# Mutating a minibinder against a phosphomevalonate dehydratase small subunit-like protein

The target is a phosphomevalonate dehydratase small subunit-like domain-containing protein from Pseudomonadota.

Target sequence: MTRELSCHIGIGPQTEGIALVADDNFSARYDLDRIQGVFSRPQHKLYGQSYRDVILVLNTAKGGVATAWMLYEMTSRHIAPKAILLNQANTILAQGAALANMAMVDRFEEGDVTTLIKTGEHLIVNPALGRVTITSRV

Starting binder: NREEEMRLLKKLIHKFLMKVVKETEGKSDEEKDKIADKIAKEFRKDAIKLMKENGINKESYKFELELD

Structure prediction before any mutation:
Amino acid sequence: MTRELSCHIGIGPQTEGIALVADDNFSARYDLDRIQGVFSRPQHKLYGQSYRDVILVLNTAKGGVATAWMLYEMTSRHIAPKAILLNQANTILAQGAALANMAMVDRFEEGDVTTLIKTGEHLIVNPALGRVTITSRV
Amino acid sequence: NREEEMRLLKKLIHKFLMKVVKETEGKSDEEKDKIADKIAKEFRKDAIKLMKENGINKESYKFELELD
């Protein structure tokens, strides 16, 4: 069974992968160990989980200019998510995603994206069309 | 107008990102973080100055700019 979600036109290429979802925020500087590729802050709901090659689905972006640069740096080392889906991004993070050529979308018509997608679902993210397709797996 | 305010900051953010990329090339992970933090401090000073010059309330961007 396939579902489609609509969002604002975003940044980066079409990509696909497995969702990793939490009702929590994103800060590459504070939430991640960029060497191990895992969520490293104990208070984060995804603590201990690998973000490598997943599609992150989180609430909002926290953090500043260092996080934007870190998207580029982690992508250049291939220890990065494939995409980041948010309820609300910010301009600094969007510029970091553009620099990294990382797919990023926000502001879903259907509501809180962290409730619309479950961890383990397969997604096709098309930022240019403002569309996320959820394909049935498992 | 938040859209116009972000347009003013976009150039400064781009300049910051390009400077960090250039100065961190070939550095160790620890050195990269130190360099990025130093340049981020310079960027925040420049952003605050730009906002003052244009009548923009810096508290509106406290989260995005990592203002203390």

Every structure and binding outcome here is a computed prediction, not a measurement.

## Candidate 1: A40E and F63H

In the starting binder, the first parent, Ala40 (helix 2) grazes target Val65, and Phe63 (helix 3) grazes target Gly63, Gly64 and Asn90. Do A40E and F63H compromise binding relative to the parent?

Result: No, they give a large predicted improvement, and this becomes the parent. Glu40 lies against target Gly64 and Ala66, hydrogen-bonding to the latter's backbone, while His63 meets target Gln88 and Asn90. A carboxylate suits exposed backbone NH groups, though this pair alone cannot assign credit.

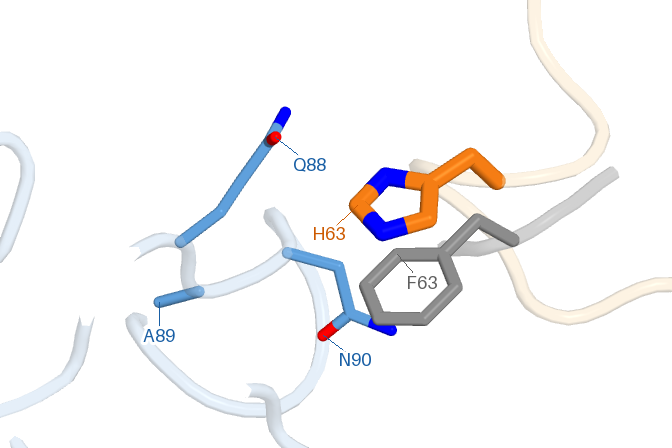
F63H near target Gln88, Ala89 and Asn90, with the old binder overlaid on the new pose (old side chain gray, new orange, target residues blue). Each close-up shows one of several predicted models, with close polar atoms joined by dashes; the description keeps to bonds found in a majority of the models.

## Candidate 2: E64R and E66R

Binder Glu64 (helix 3) hydrogen-bonds to target Thr91, and Glu66, in the following loop, to target Gly63 and Asn90. What is the impact of E64R and E66R on binding strength?

Result: Predicted strength decreases sharply, so the parent stays. The pose shifts, leaving Arg64 skimming target Thr91 and Arg66 against target Asn90. Arginine probably cannot replace the glutamates as a hydrogen-bond acceptor.

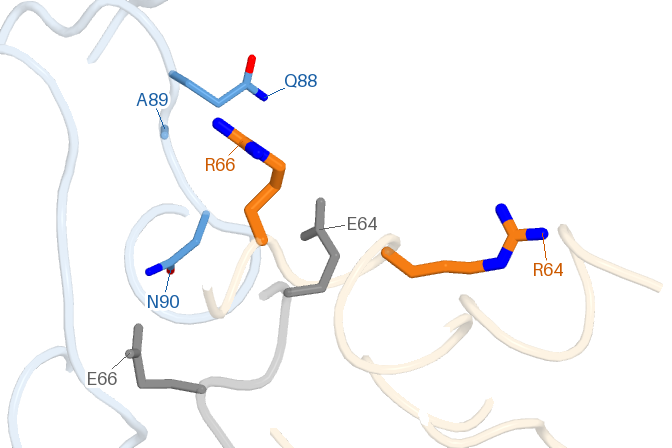
E64R and E66R near target Gln88, Ala89 and Asn90, with the old binder overlaid on the new pose.

## Candidate 3: F16I and L65R

Binder Phe16 (helix 1) brushes target Val65, and Leu65 (helix 3) rests on target Ile92. Does the F16I, L65R variant outperform the parent at binding?

Result: No, it is predicted to underperform badly and is dropped. Ile16 settles against target Val65, but Arg65 finds no lasting partner, and binder Phe43 also leaves target Ile92. Uncovering that hydrophobic residue may explain the loss.

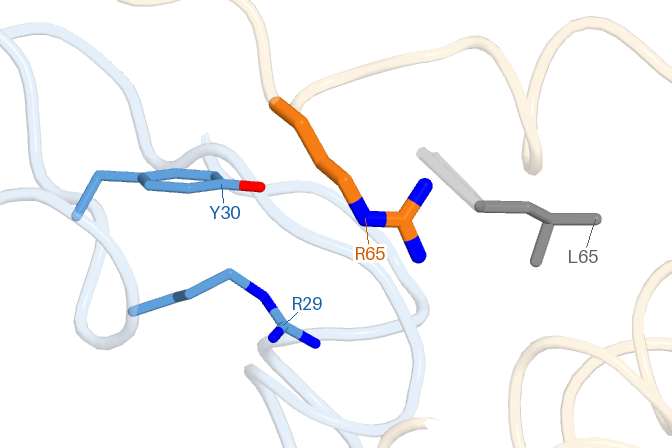
L65R with target Arg29 and Tyr30, the old binder overlaid on the new pose.

## Candidate 4: V20W and E40F

Binder Val20 (helix 1) sits against target Trp69, while Glu40 bonds to the backbone of target Ala66. Do V20W and E40F compromise binding?

Result: Yes, predicted binding suffers severely, and the parent stays. No reliable complex emerges, so new contacts cannot be read. Either aromatic ring might crowd the interface, and phenylalanine cannot make glutamate's hydrogen bond.

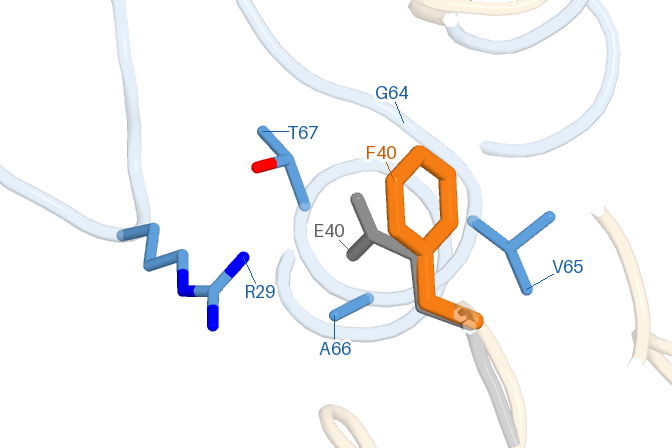
E40F overlaid on the parent's pose, with target Arg29 and Gly64 through Thr67.

## Candidate 5: E40S and H63F

Binder Glu40 reaches target Gly64 and Ala66, and His63 lies against target Gln88 and Asn90. How do E40S and H63F affect binding strength?

Result: Computed strength falls steeply, and the pair is discarded. Ser40 makes only glancing contacts, while Phe63 leans on target Lys62. Serine may be too short to reach the target backbone, although neither mutation is isolated here.

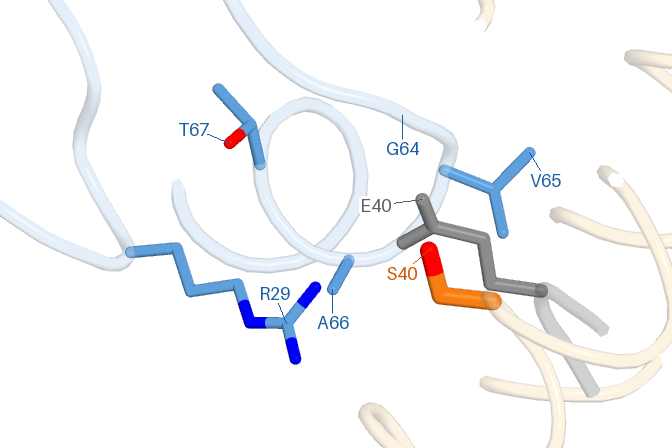
E40S with target Arg29 and Gly64 through Thr67.

## Candidate 6: H63N

Binder His63 touches target Gln88 and makes a backbone hydrogen bond to target Asn90. Does the H63N variant outperform the parent?

Result: No, they are predicted to perform alike, and the parent stays. Asn63 only brushes target Asn90, suggesting that histidine's contacts contribute little.

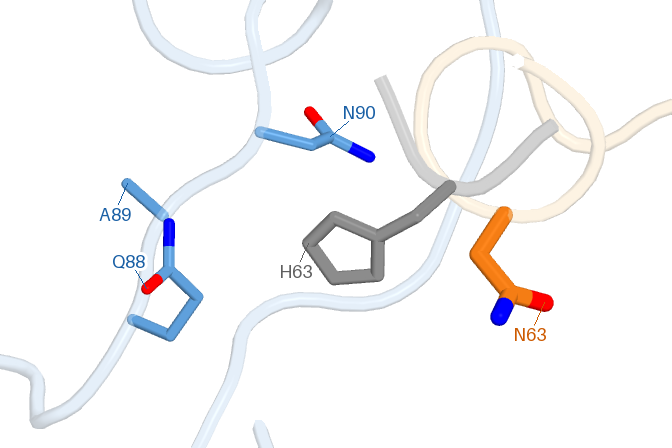
H63N with target Gln88, Ala89 and Asn90.

## Candidate 7: E66N

Binder Glu66 lies along target Lys62, Gly63 and Gly64, hydrogen-bonding to target Gly63 and Asn90. Does E66N compromise binding?

Result: No, predicted binding matches the parent, which is retained. Asn66 still touches both target glycines and bonds to the Gly63 backbone. A neutral hydrogen-bond acceptor appears sufficient here.

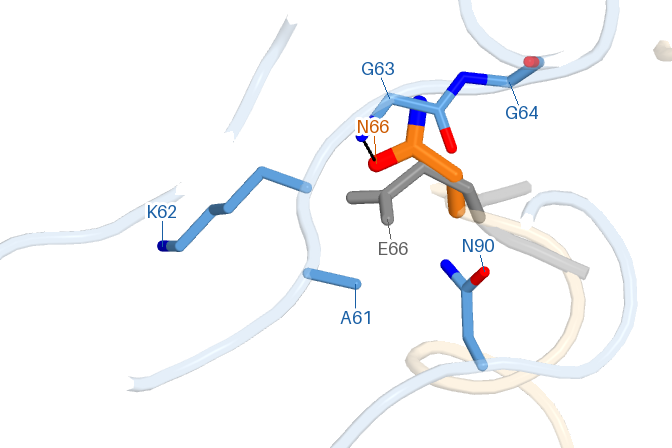
E66N with target Ala61 through Gly64 and Asn90.

## Candidate 8: E40M and H63I

Binder Glu40 bonds to the backbone of target Ala66, and His63 contacts target Gln88 and Asn90. What do E40M and H63I do to binding strength?

Result: Modelled strength decreases greatly, so neither is kept. Met40 fits against target Val65 and Ala66 without the hydrogen bond, and Ile63 scarcely reaches target Gly63. Nonpolar contact may be a poor substitute for that bond, though Ile63 could share the blame.

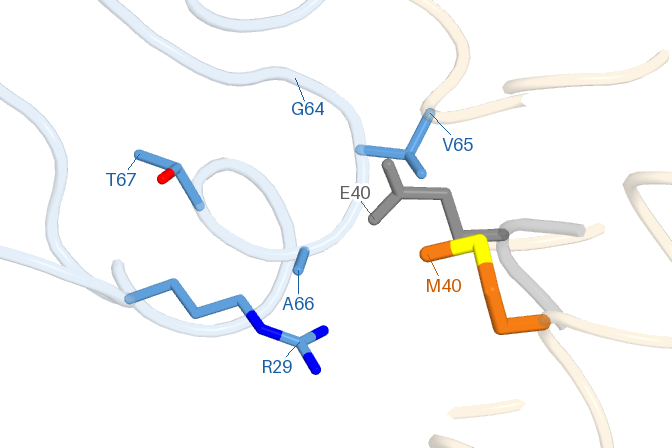
E40M with target Arg29 and Gly64 through Thr67.

## Candidate 9: H14S and F43D

Binder His14 (helix 1) grazes target Gln95, while Phe43 (helix 2) spans target Val65 and Ile92. Does the H14S, F43D variant outperform the parent?

Result: No, it falls far behind in predicted binding and is dropped. Ser14 remains marginal, Asp43 reaches only target Val65, and binder Lys10 and Ile13 lose contact with target Gln95. Putting a charge on a hydrophobic patch is a likely cost.

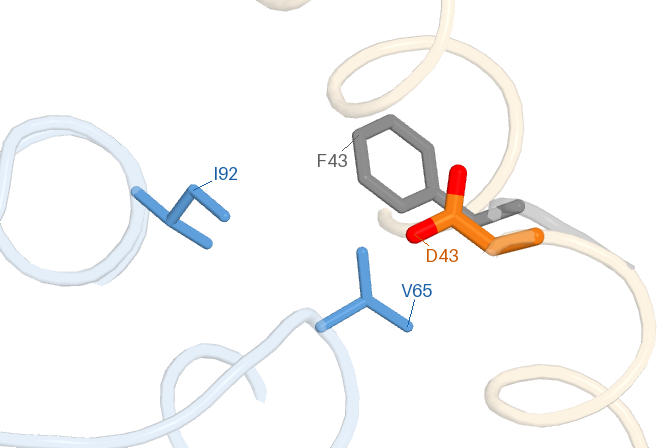
F43D with target Val65 and Ile92.

## Candidate 10: L17P and E66D

Binder Leu17 (helix 1) nestles among target Ala68, Trp69 and Gln95, and Glu66 follows the target loop from Lys62 to Gly64. Do L17P and E66D compromise binding?

Result: Yes, the predicted loss is large, and the parent stays. Pro17 touches target Val65 and Ala68 but misses Trp69 and Gln95, while Asp66 turns to target Arg29 and Tyr30. Proline plausibly distorts helix 1, although the two effects are not separated.

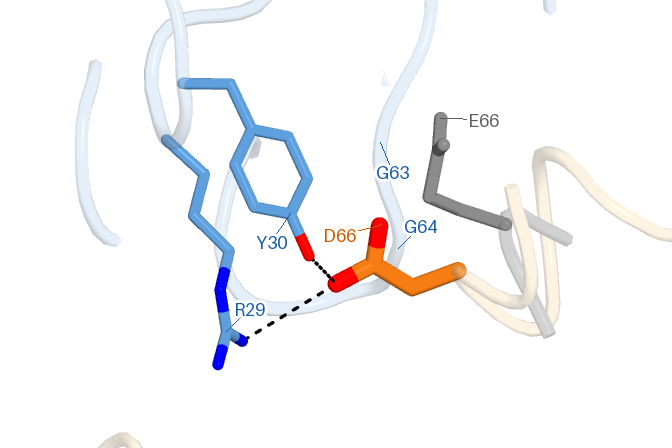
E66D with target Arg29, Tyr30, Gly63 and Gly64, the old binder overlaid on the new pose.

## Candidate 11: A36E and F43N

On binder helix 2, Ala36 tucks against target Ala66 and Trp69, and Phe43 covers target Val65 and Ile92. What is the impact of A36E and F43N on binding strength?

Result: Predicted strength drops sharply, and both are rejected. The binder has no trustworthy placement from which to read contacts. Glutamate may be too large and charged for alanine's niche, and asparagine too small and polar to replace a phenyl ring.

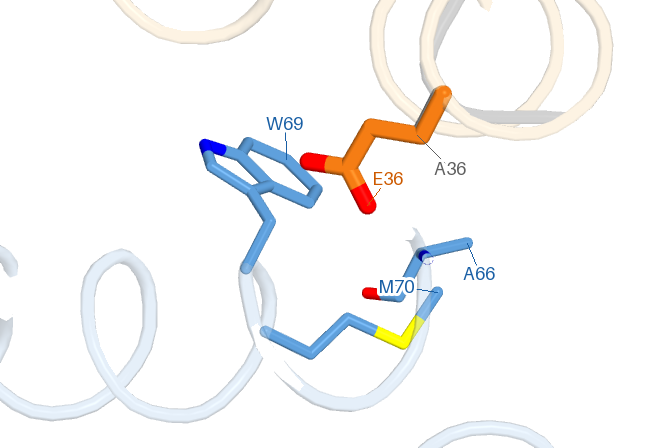
A36E overlaid on the parent's pose, with target Ala66, Trp69 and Met70.

## Candidate 12: H14N and E66D

Binder His14 hardly reaches target Gln95, and Glu66 hydrogen-bonds to target Gly63 and Asn90. Does the H14N, E66D variant outperform the parent?

Result: Yes, it is predicted to outperform, and it becomes the parent. Asn14 hydrogen-bonds to target Gln95, and Asp66 to the backbones of target Gly63 and Gly64. Binder Asp29 gains contact with target Arg34 and Ile35, while binder Lys10 leaves target Gln95. Either mutation's new hydrogen bonds could account for the gain.

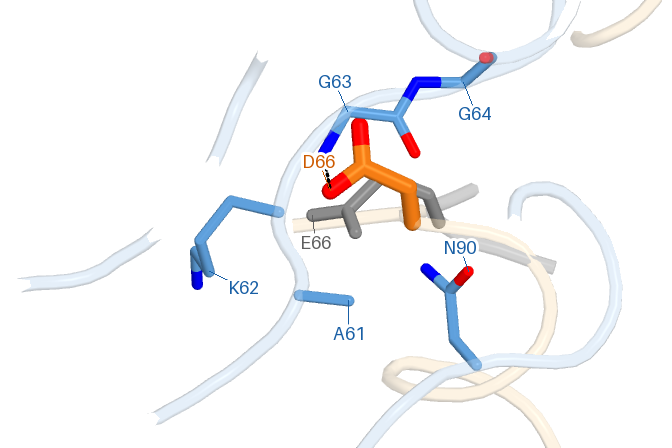
E66D with target Ala61 through Gly64 and Asn90.

## Candidate 13: E64Q

Binder Glu64 pairs its backbone with those of target Thr91 and Ile92 and makes further hydrogen bonds to Thr91. Does E64Q compromise binding?

Result: No, computed binding is about equal, and the parent stays. Gln64 preserves these bonds, so hydrogen bonding seems to matter more here than negative charge.

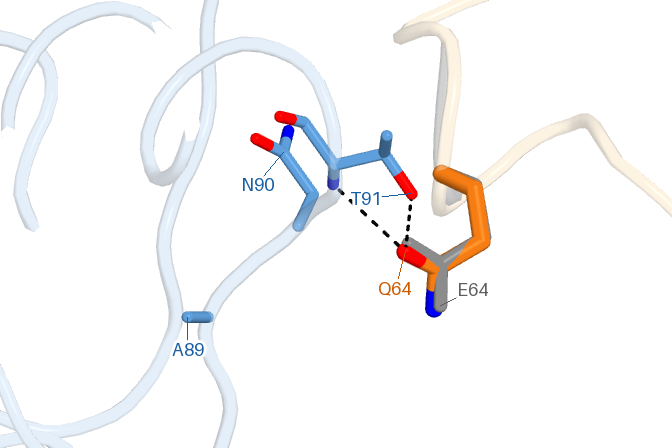
E64Q with target Ala89, Asn90 and Thr91.

## Candidate 14: D29E and D33E

On binder helix 2, Asp29 forms salt bridges with target Arg34 and Arg77, and Asp33 with target Arg29 and Arg34. How do D29E and D33E affect binding strength?

Result: Predicted strength is essentially unaffected, and neither is kept. Glu29 retains the bridge to target Arg77, and Glu33 the bridge to target Arg34. The others disappear, suggesting that this basic patch tolerates different arrangements of acids.

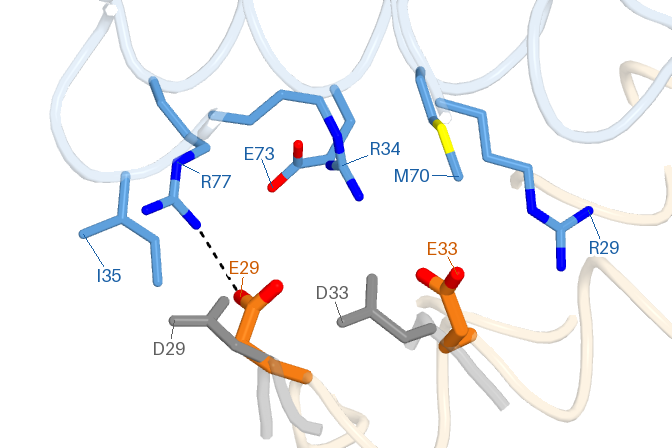
D29E and D33E with target Arg29, Arg34, Ile35, Met70, Glu73 and Arg77.

## Candidate 15: H63F

Binder His63 now hydrogen-bonds to target Gln88, Ala89 and Asn90. Does the H63F variant, which restores the starting residue, outperform the parent?

Result: Yes, predicted binding improves, and this becomes the parent. Phe63 keeps the backbone bond to target Asn90 and spreads across target Thr60, Lys62 and Gln88 through Asn90. Binder Asp66 also gains a salt bridge to target Lys62. Broader packing probably outweighs histidine's polar bonds. Although the background differs, this points to position 40 as the main influence in candidates 1 and 5.

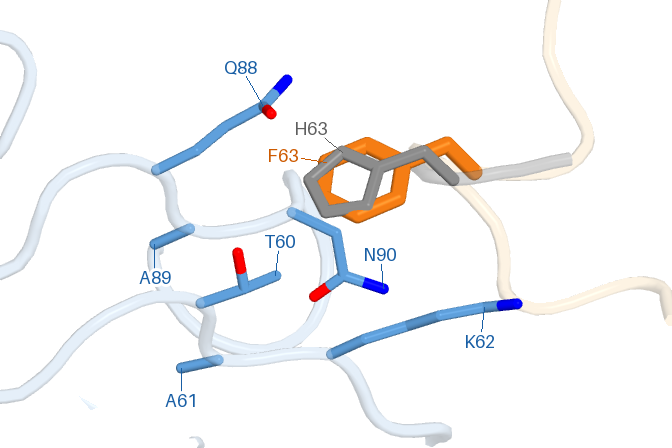
H63F with target Thr60 through Lys62 and Gln88 through Asn90.

## Candidate 16: D33G and E40K

Binder Asp33 pairs with target Arg34, and Glu40 bonds to the backbones of target Val65 and Ala66. Do D33G and E40K compromise binding?

Result: Yes, binding is expected to be far weaker, so the parent stays. Gly33 has no stable contact, and Lys40 merely skims target Val65. The lost salt bridge and hydrogen bonds may both contribute, and glycine could loosen helix 2.

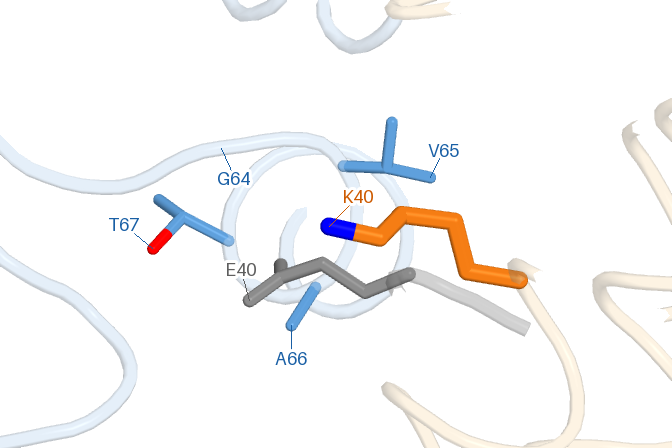
E40K with target Gly64 through Thr67.

## Candidate 17: E64P and D68T

Binder Glu64 hydrogen-bonds to target Thr91 and Ile92, while the binder's terminal Asp68 has no settled partner. What do E64P and D68T do to binding strength?

Result: Modelled strength decreases greatly, and the pair is dropped. The pose shifts, Pro64 only grazes target Gln88 and Thr91, and binder Thr68 remains unengaged. Proline lacks both a backbone NH and a polar side chain, which probably dismantles the hydrogen-bond network.

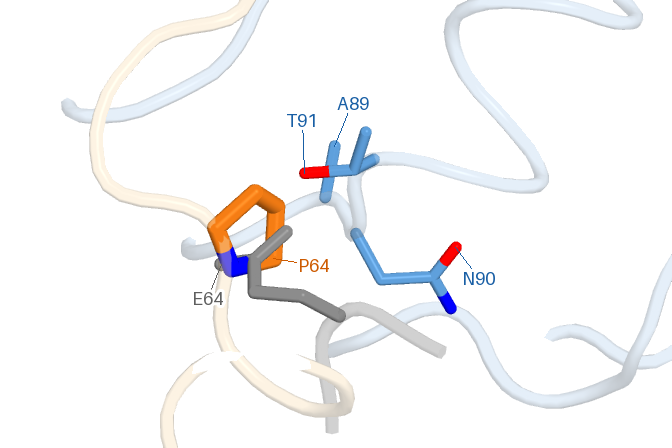
E64P with target Ala89, Asn90 and Thr91, the old binder overlaid on the new pose.

## The final design: H14N, A40E and E66D

Candidate 15 is the best overall, with far better predicted binding than the start. It carries H14N, A40E and E66D, with position 63 back to phenylalanine.

Final binder: NREEEMRLLKKLINKFLMKVVKETEGKSDEEKDKIADKIEKEFRKDAIKLMKENGINKESYKFELDLD

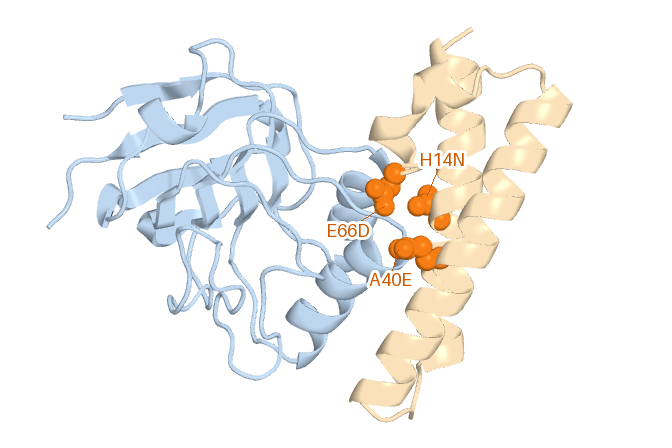
The final complex, with the target pale blue, the binder pale orange and side chains that differ from the start as orange spheres.

## What this target wants from a binder

The predictions favor hydrogen-bond acceptors aimed at the target's backbone. Binder Glu40, facing target Val65 and Ala66, is the clearest case: every candidate replacing it fares far worse, though each also carries another mutation. Negative charge seems optional at binder position 64, where Glu or Gln serves, and at 66, where Glu, Asn or Asp can engage the target's glycine loop.

They also favor hydrophobic cover for target Val65, Trp69 and Ile92, supplied by binder Leu17, Val20, a small Ala36, Phe43 and Leu65. In the final setting, Phe is preferred over His at binder position 63. Binder Asn14 offers target Gln95 a polar partner, while Asp or Glu at binder positions 29 and 33 complements the target's arginines.

The patterns to avoid, all inferred from paired mutations, are proline at binder positions 17 or 64, arginines at 64 and 66, charged or polar groups at 36, 43 or 65, and bulky aromatics at 20 and 40.